Engineer: What surface of the target does this minibinder cover?

Analyst: A patch of strands, loops and helices on a bacterial PemK/MazF family toxin, with hydrophobic side chains bordered by polar and charged ones. Every structure here is predicted, and every binding change is a computational model's assessment of those structures, with nothing measured.

Engineer: The target sequence is: MVHGRGIQTLTQFEIWWADLPKPAGRRPVLLLSRSSAYSYLHKFIVAEITTTVRGIPIEVALGTREGLHKTCVVNCDNLRTIARSALVRKLGSLHPGRHPEVKRAVGYAFSWIELIGLI

The starting binder, our first parent sequence, is: QLSASELADDFFQLGLAIKVARKALEEKDQEALEEIREQVKQEISPEVIREFKRYNPGQVKDIEEVGLDQ

The two are predicted to dock like this:
């Protein structure tokens, strides 16, 4: 999909409808690449959002406050890069006060000093 | 050189990249693996990679196995 013809600003932790490769198809994603990178990257890192809840620590619950019409989770181990052209439309964003929840969920594989903001 | 805030942001982005690269390896998706490697070279300086290894010695194998520390 071609993005809009004017300046299109993407920001980290926004939630967008995106066209993902099969079997996922069209589903919401959470933007995770840093905000400064969207102006020049052709592909960026996102996490898929799904209604399938497993109740595990890498899941962060999302809902209507994030522009989703029902309760969903983002699985912070289910990351991929997608092309800018895969984005369809913005649904909302994750409140800044909740960003640490995602950072902690991602950090299960890395030093928690950095991922919990101690450096 | 880098502030603590800038280093934390870089470490988060590198952590994301490691997860993407591991998934690409598991799925044998060489194209996706090379794409994320190239993105890291564009976004993450060698100094940040050195600092990551210094602060996260237990994770050095992870970054090396996916080839993100070029």
């Amino acid at each position: 999909m071609v993005h809009g013809r004017g300046i299109q600003t993407l920001t980290q932790f926004e939630i967008w409808w995106a066209d993902l490769p099969k079997p996922a198809g069209r589903r919401p994603v959470l933007l995770l690449s840093r905000s400064s990178a969207y102006s020049y990257l052709h592909k960026f890192i996102v996490a898929e959002i799904t209604t399938t809840v497993r109740g595990i620590p890498i899941e962060v619950a999302l809902g209507t406050r994030e522009g989703l019409h029902k309760t969903c989770v983002v699985n912070c181990d289910n990351l991929r890069t997608i092309a800018r052209s895969a984005l369809v439309r913005k649904l909302g964003s994750l409140h800044p006060g909740r960003h640490p929840e995602v950072k902690r969920a991602v950090g299960y594989a890395f030093s928690w000093i950095e991922l919990i903001g101690l450096i | 050189q880098l502030s603590a805030s800038e280093l934390a942001d870089d470490f988060f982005q590198l952590g994301l990249a490691i997860k993407v690269a591991r998934k690409a390896l598991e799925e044998k998706d060489q194209e996706a693996l090379e794409e994320i490697r190239e993105q890291v070279k564009q976004e993450i300086s060698p100094e940040v990679i050195r600092e990551f290894k210094r602060y996260n010695p237990g994770q050095v194998k992870d970054i090396e196995e996916v080839g993100l520390d070029q």

Mutations are always in the binder. What does Leu7Ile do, in the first helix?

Analyst: Leu7 rests against the target's Ile119. The mutation is predicted to impair binding. Ile7 only grazes target Leu118, and the binder moves, so branching near the backbone may fit poorly here.

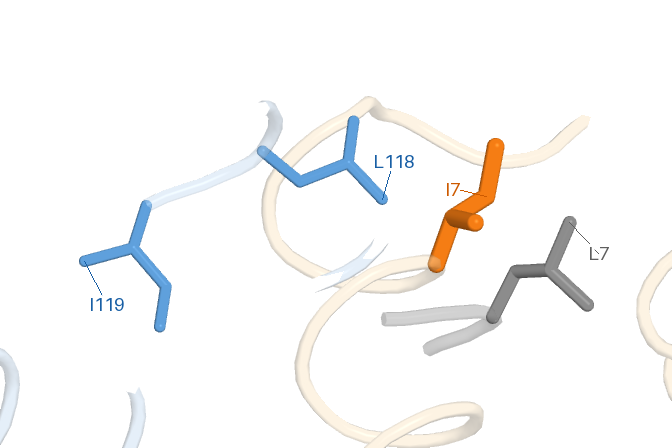
Leu7Ile beside target Leu118 and Ile119, with the old side chain gray, the new one orange and target residues blue. Only one of the repeated predictions is pictured each time, with dashes for its possible hydrogen bonds; the text follows the consensus of the predictions, so the two can differ.

Engineer: And Lys23Gln, further along that helix?

Analyst: Lys23 hydrogen-bonds to target Asn78 and lies near the like-charged Arg80. Predicted binding is essentially unchanged. The binder repositions, and Gln23 bonds to the backbone of target Leu79, perhaps an even exchange.

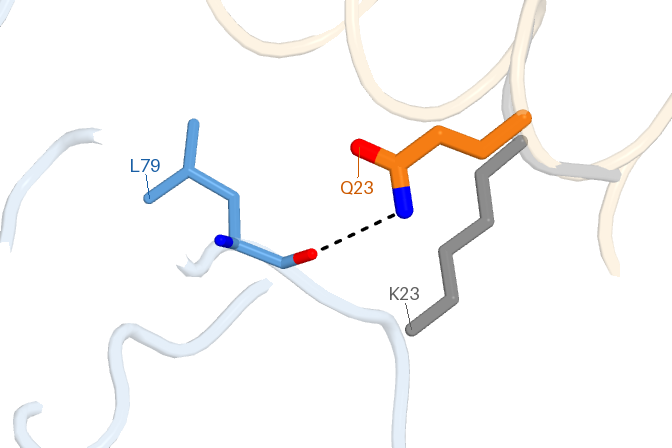
Lys23Gln near target Leu79, with the old binder overlaid on the new pose.

Engineer: What about Glu35Gln, in the second helix?

Analyst: Glu35 forms a salt bridge with target Lys43. By the model, the mutant is about as likely to bind as the parent sequence. In an adjusted pose, Gln35 hydrogen-bonds to the backbone of target His42 and Lys43, which may replace the charge pairing.

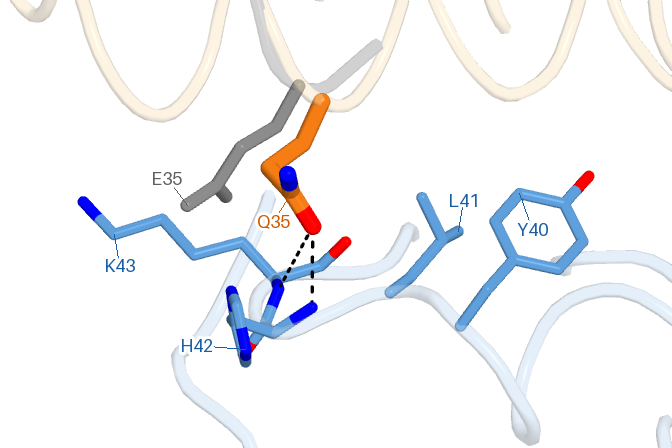
Glu35Gln with target Tyr40, Leu41, His42 and Lys43, the old binder overlaid on the new pose.

Engineer: How does Leu16Phe fare?

Analyst: Leu16, in the first helix, nestles among the target's hydrophobic Leu32, Ile45, Leu79 and Val106. The mutation is predicted to impair binding severely. Phe16 reaches the same residues, but the binder is displaced and its Phe12 leaves target Val106. The ring is probably too bulky.

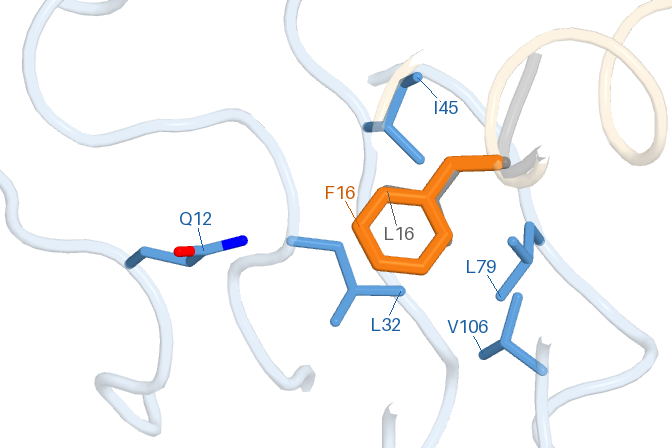
Leu16Phe among target Leu32, Ile45, Leu79 and Val106.

Engineer: Suppose we combine Leu16Arg, Arg22Met and Ile36Asn.

Analyst: Leu16 occupies that hydrophobic pocket, Arg22 has no lasting target partner, and Ile36 touches target Ile45 from the second helix. This mutant is far less likely to bind, by the model, which cannot place it reliably. Burying arginine's charge is a plausible cause, though the mutations aren't separated.

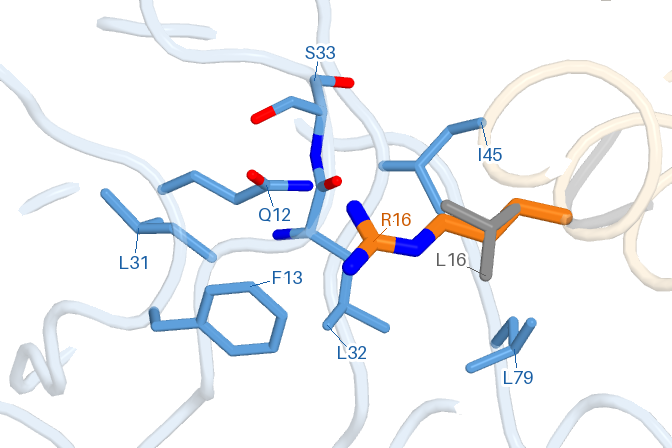
Leu16Arg near target Leu32, Ile45 and Leu79, with the mutant superimposed on the parent's pose.

Engineer: What happens with Gln13Asn?

Analyst: From the first helix, Gln13 lies along target Ser33 and Arg34 and hydrogen-bonds to the backbone of Leu32 and Arg34. Shortening it is predicted to impair binding greatly. Asn13 still touches Arg34, but the bonds vanish and the binder shifts. Its amide apparently cannot reach that loop's backbone.

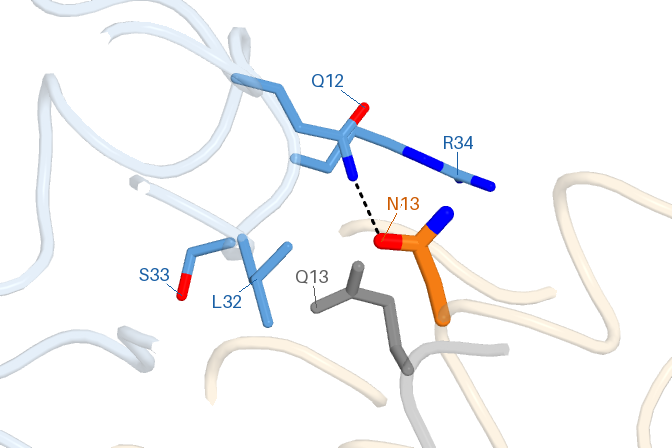
Gln13Asn beside target Leu32, Ser33 and Arg34.

Engineer: And Leu16Lys alone?

Analyst: It replaces the leucine lodged among target Leu32, Ile45, Leu79 and Val106. By the model, the mutant is much less likely to bind. No trustworthy arrangement emerges, presumably because lysine would give up water for a pocket that cannot satisfy its charge.

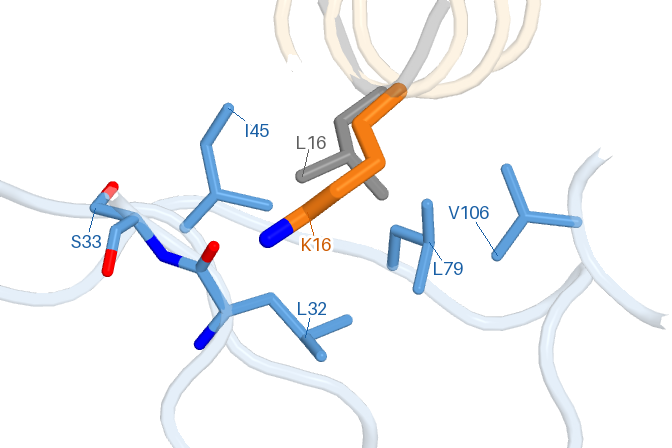
Leu16Lys among target Leu32, Ile45, Leu79 and Val106, with the mutant superimposed on the parent's pose.

Engineer: How about Leu16Met with Glu35Ile and Gln42Ser?

Analyst: Leu16 fills the pocket, Glu35 pairs with target Lys43, and Gln42, in the second helix, brushes target Leu41. Together the mutations are predicted to impair binding. Met16 misses target Val106, Ile35 touches Lys43 without a salt bridge, and Ser42 meets target Tyr40. Looser pocket filling may contribute, but the blame can't be assigned.

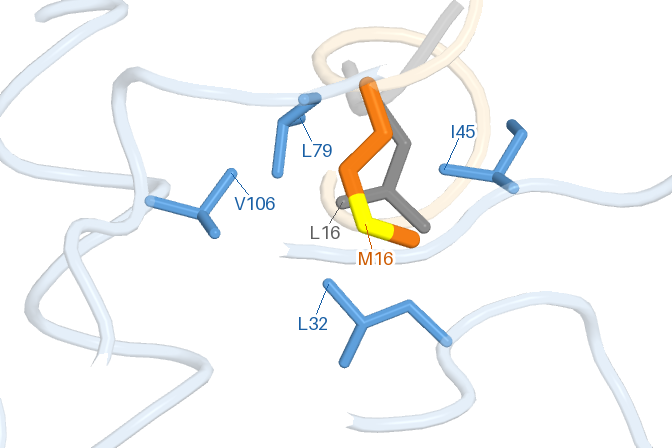
Leu16Met with target Leu32, Ile45, Leu79 and Val106.

Engineer: What do Ala8Ser, Phe11Tyr and Phe52Tyr do together?

Analyst: Phe11, in the first helix, contacts target Ile119, while Ala8 and the third helix's Phe52 have no consistent partner. Predicted binding hardly changes. With the binder resettled, Ser8 skims target Leu115 and Leu118, Tyr11 meets Glu114, and Tyr52 hydrogen-bonds to Trp112. This region seems to tolerate hydroxyls without rewarding them.

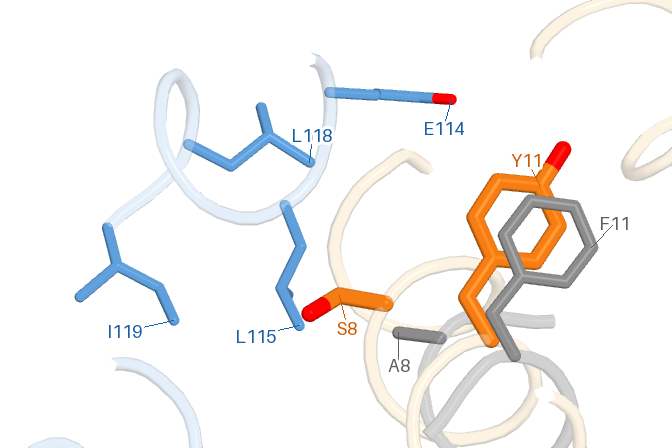
Phe11Tyr and Ala8Ser near target Glu114, Leu115, Leu118 and Ile119.

Engineer: And Phe11Tyr with Gln13His and Arg22Leu?

Analyst: Phe11 leans on target Ile119, Gln13 bonds to the target loop's backbone, and Arg22 has no regular contact. The combination is less likely to bind, by the model. Tyr11 touches target Trp112 and Ile119, Leu22 stays unengaged, and His13 meets Arg34 without hydrogen bonding. That loss echoes Gln13Asn, making it the likeliest cause, though unproven.

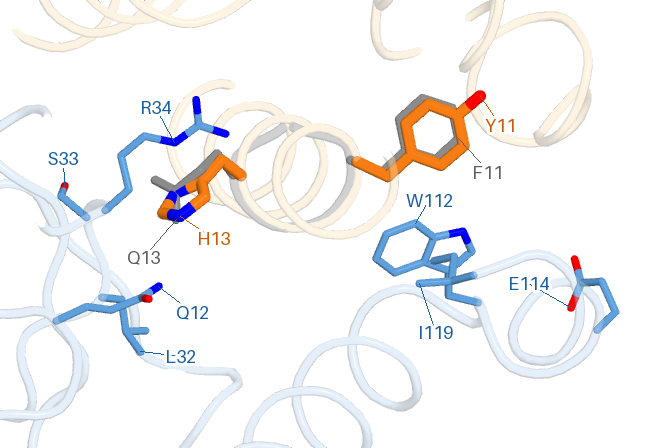
Gln13His and Phe11Tyr with target Leu32, Ser33, Arg34, Trp112 and Ile119.

Engineer: What about Gln42Asn?

Analyst: Gln42 only brushes target Leu41. The mutation is predicted to leave binding much as it is. Asn42 settles against target Tyr40 as the binder moves, suggesting that a smaller amide serves equally well here.

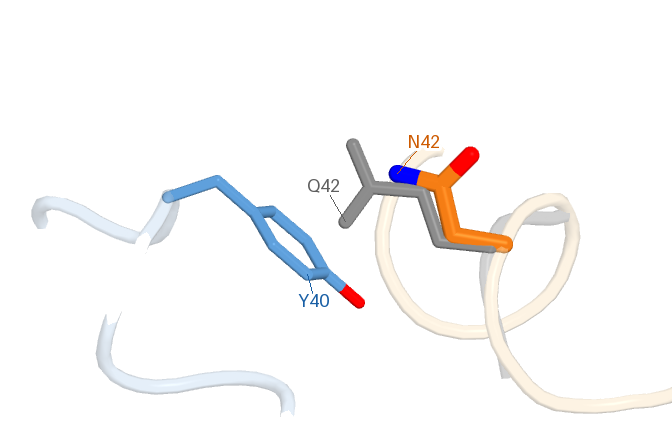
Gln42Asn beside target Tyr40, with the old binder overlaid on the new pose.

Engineer: How does Ala17Met turn out?

Analyst: Ala17, in the first helix, makes glancing contact with target Ile45. The mutation is predicted to improve binding, and this mutant becomes the parent sequence. Met17 itself still only grazes Ile45, so its own contacts don't explain the gain. The effect may be indirect: binder Lys23 now bonds to target Leu79's backbone, and binder Asn56 engages target Trp112 and Glu114.

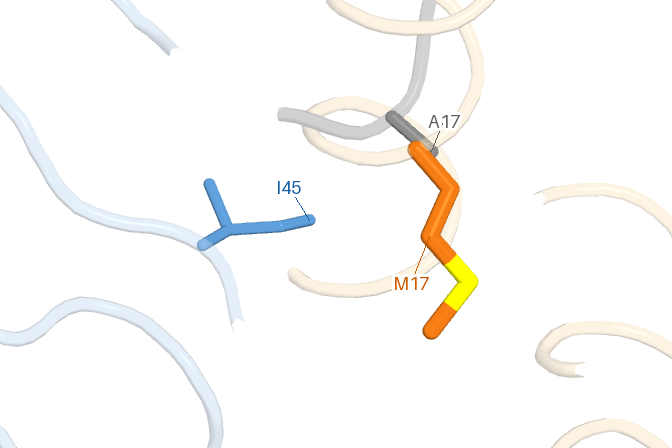
Ala17Met beside target Ile45.

Engineer: On that parent sequence, what does Gln42Trp do?

Analyst: Gln42 now lies against target Tyr40. Tryptophan is predicted to impair binding sharply. It keeps that contact, but binder Lys23 loses its bond to target Leu79, and binder Asn56 leaves target Glu114. A large hydrophobic ring may disturb the seating of the whole binder.

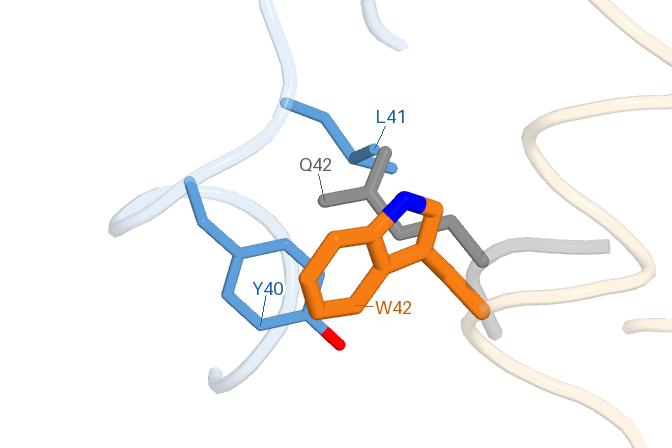
Gln42Trp near target Tyr40 and Leu41.

Engineer: And Phe12Gln, Leu16Ile and Lys23Ile together?

Analyst: Phe12 contacts target Lys103, Val106 and Leu115. Leu16 sits against Leu32, Ile45 and Val106, and Lys23 bonds to Leu79's backbone. By the model, this mutant is far less likely to bind, and its placement is uncertain. Altering neighboring hydrophobic anchors along with a hydrogen bond donor probably removes too much, though no single mutation can be blamed.

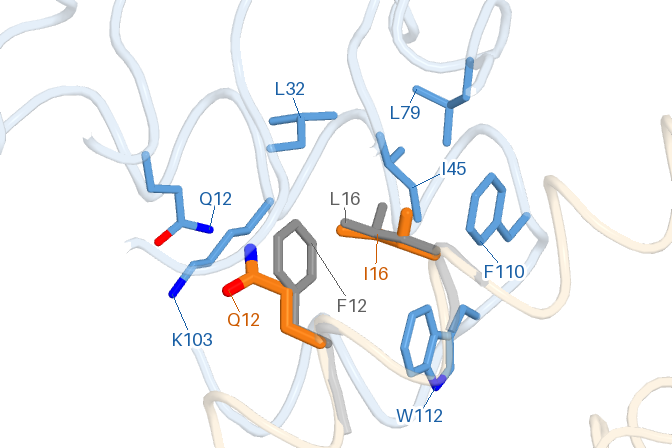
Leu16Ile and Phe12Gln near target Leu32, Ile45, Leu79 and Lys103, with the mutant superimposed on the parent's pose.

Engineer: What about Gln42Met?

Analyst: It replaces the glutamine resting on target Tyr40, and is predicted to impair binding. Met42 only skims Tyr40 and Leu41, while binder Asn56 and Pro57 lose target Glu114. Alongside the asparagine and tryptophan results, this suggests a preference for a modest polar side chain.

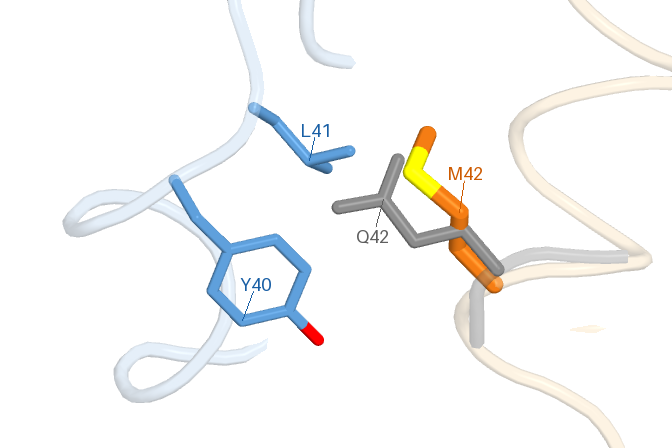
Gln42Met near target Tyr40 and Leu41.

Engineer: And Gln59Ala, in the fourth helix?

Analyst: Gln59 touches target Trp112 and hydrogen-bonds to the backbone of Ser111. The mutant is neither more nor less likely to bind, by the model. Ala59 keeps the Trp112 contact, so the hydrogen bond looks dispensable.

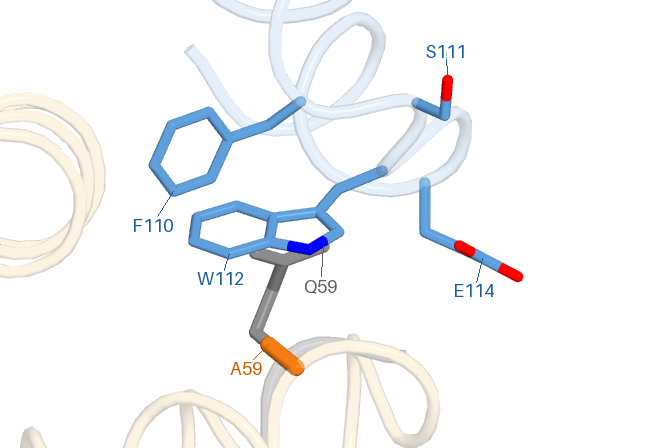
Gln59Ala with target Phe110, Ser111, Trp112 and Glu114.

Engineer: What does Gln13Asn do with Met17 present?

Analyst: Gln13 still bonds to the backbone of target Leu32 and Arg34. The mutation is again predicted to impair binding heavily. Asn13 merely touches Arg34, and binder Leu16 slips off target Ile45, suggesting that the loop bonds also help seat the helix.

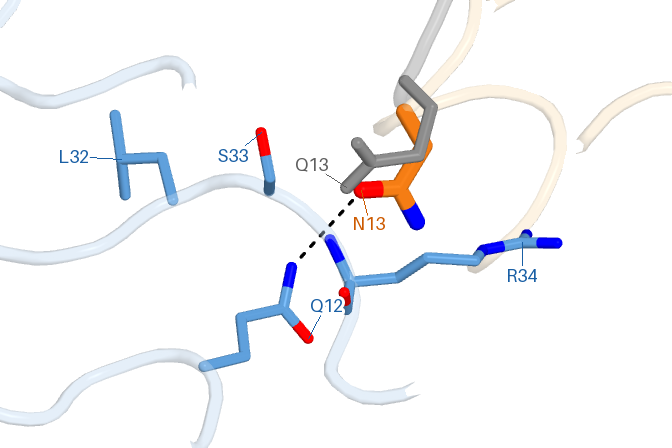
Gln13Asn in the Met17 parent, beside target Leu32, Ser33 and Arg34.

Engineer: How about Lys19Ala, Ile36Met and Glu43Gln?

Analyst: Lys19, in the first helix, forms a salt bridge with target Asp77 and touches Leu79 and Phe110. In the second helix, Ile36 grazes target Thr81 and Glu43 rests on Tyr40. The combination is predicted to improve binding, and it becomes the parent sequence. Ala19 keeps Phe110, Met36 sits more fully against Thr81, and Gln43 stays on Tyr40. Binder Gln39 also gains a bond to target Lys43's backbone. A snugger second helix may outweigh the lost salt bridge, but the credit can't be divided.

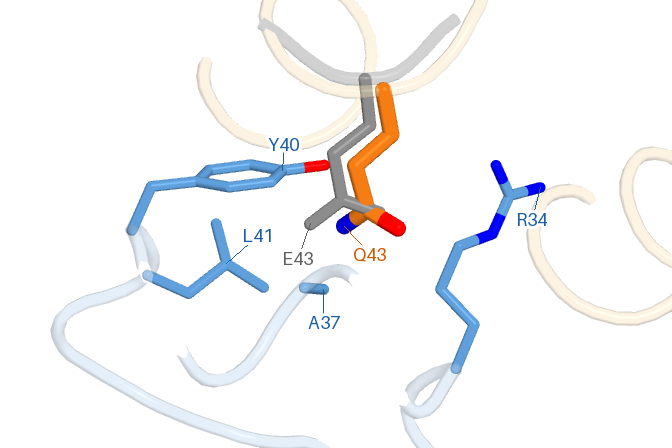
Glu43Gln near target Arg34, Ala37, Tyr40 and Leu41.

Engineer: And Phe12Trp, Gln13Thr and Ala19Glu on top of that?

Analyst: Phe12 contacts target Lys103, Val106 and Leu115, Gln13 holds the loop backbone, and Ala19 touches Phe110. Predicted binding stays about level. Trp12 reaches target Leu32 and Trp112 and bonds to Lys103's backbone, Thr13 hydrogen-bonds to Arg34, and Glu19 to Trp112. These may offset glutamine's lost bonds. Unlike asparagine and histidine, threonine retains a hydrogen bond to the loop.

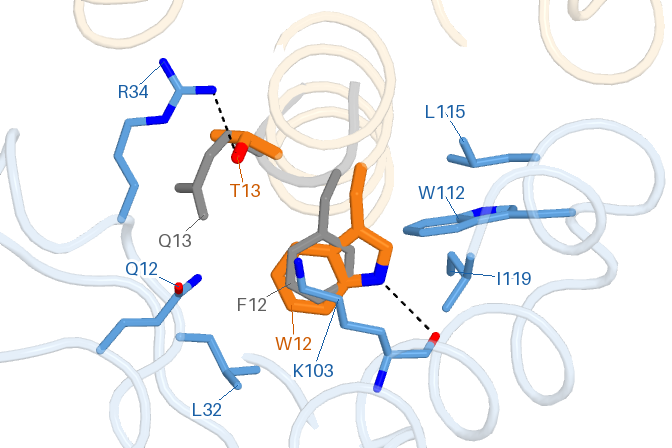
Phe12Trp and Gln13Thr with target Leu32, Arg34, Lys103, Trp112 and Leu115.

Engineer: Which design comes out best overall?

Analyst: The one carrying Ala17Met, Lys19Ala, Ile36Met and Glu43Gln. By the model, it is far more likely to bind than the starting binder, and its interface is confidently predicted. Its sequence is: QLSASELADDFFQLGLMIAVARKALEEKDQEALEEMREQVKQQISPEVIREFKRYNPGQVKDIEEVGLDQ

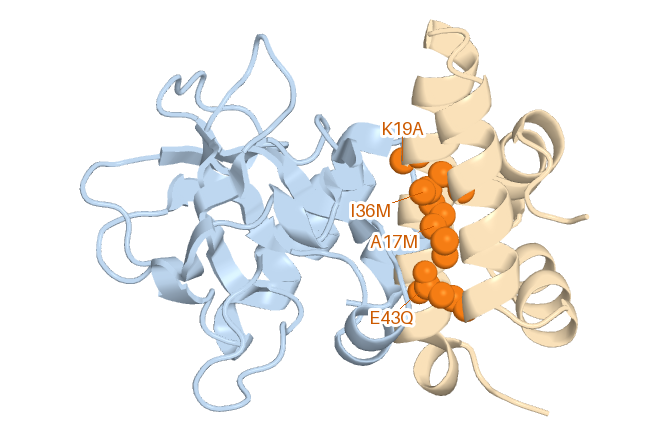
The final complex, with the target pale blue, the binder pale orange and side chains that differ from the start as orange spheres.

Engineer: So what does this target want from a binder?

Analyst: The predictions favor a first helix with leucine at 16 against target Leu32, Ile45 and Val106, supported by an aromatic residue at 12 and by Val20. Position 13 should hydrogen-bond to the target's loop around Arg34, with glutamine the best-supported choice. Binder Asp9 and Asp10 add salt bridges to that arginine.

They also favor methionine at 17 and, as a set, Ala19, Met36 and Gln43. Binder position 42 suits a polar amide beside target Tyr40, while binder residues Phe52 and Asn56 through Gln59 cover target Trp112 and Glu114. The salt bridges from binder positions 19 and 35 appear expendable.

What the predictions disfavor is charge or a bulky ring at 16, asparagine at 13, isoleucine at 7, and large hydrophobic side chains at 42.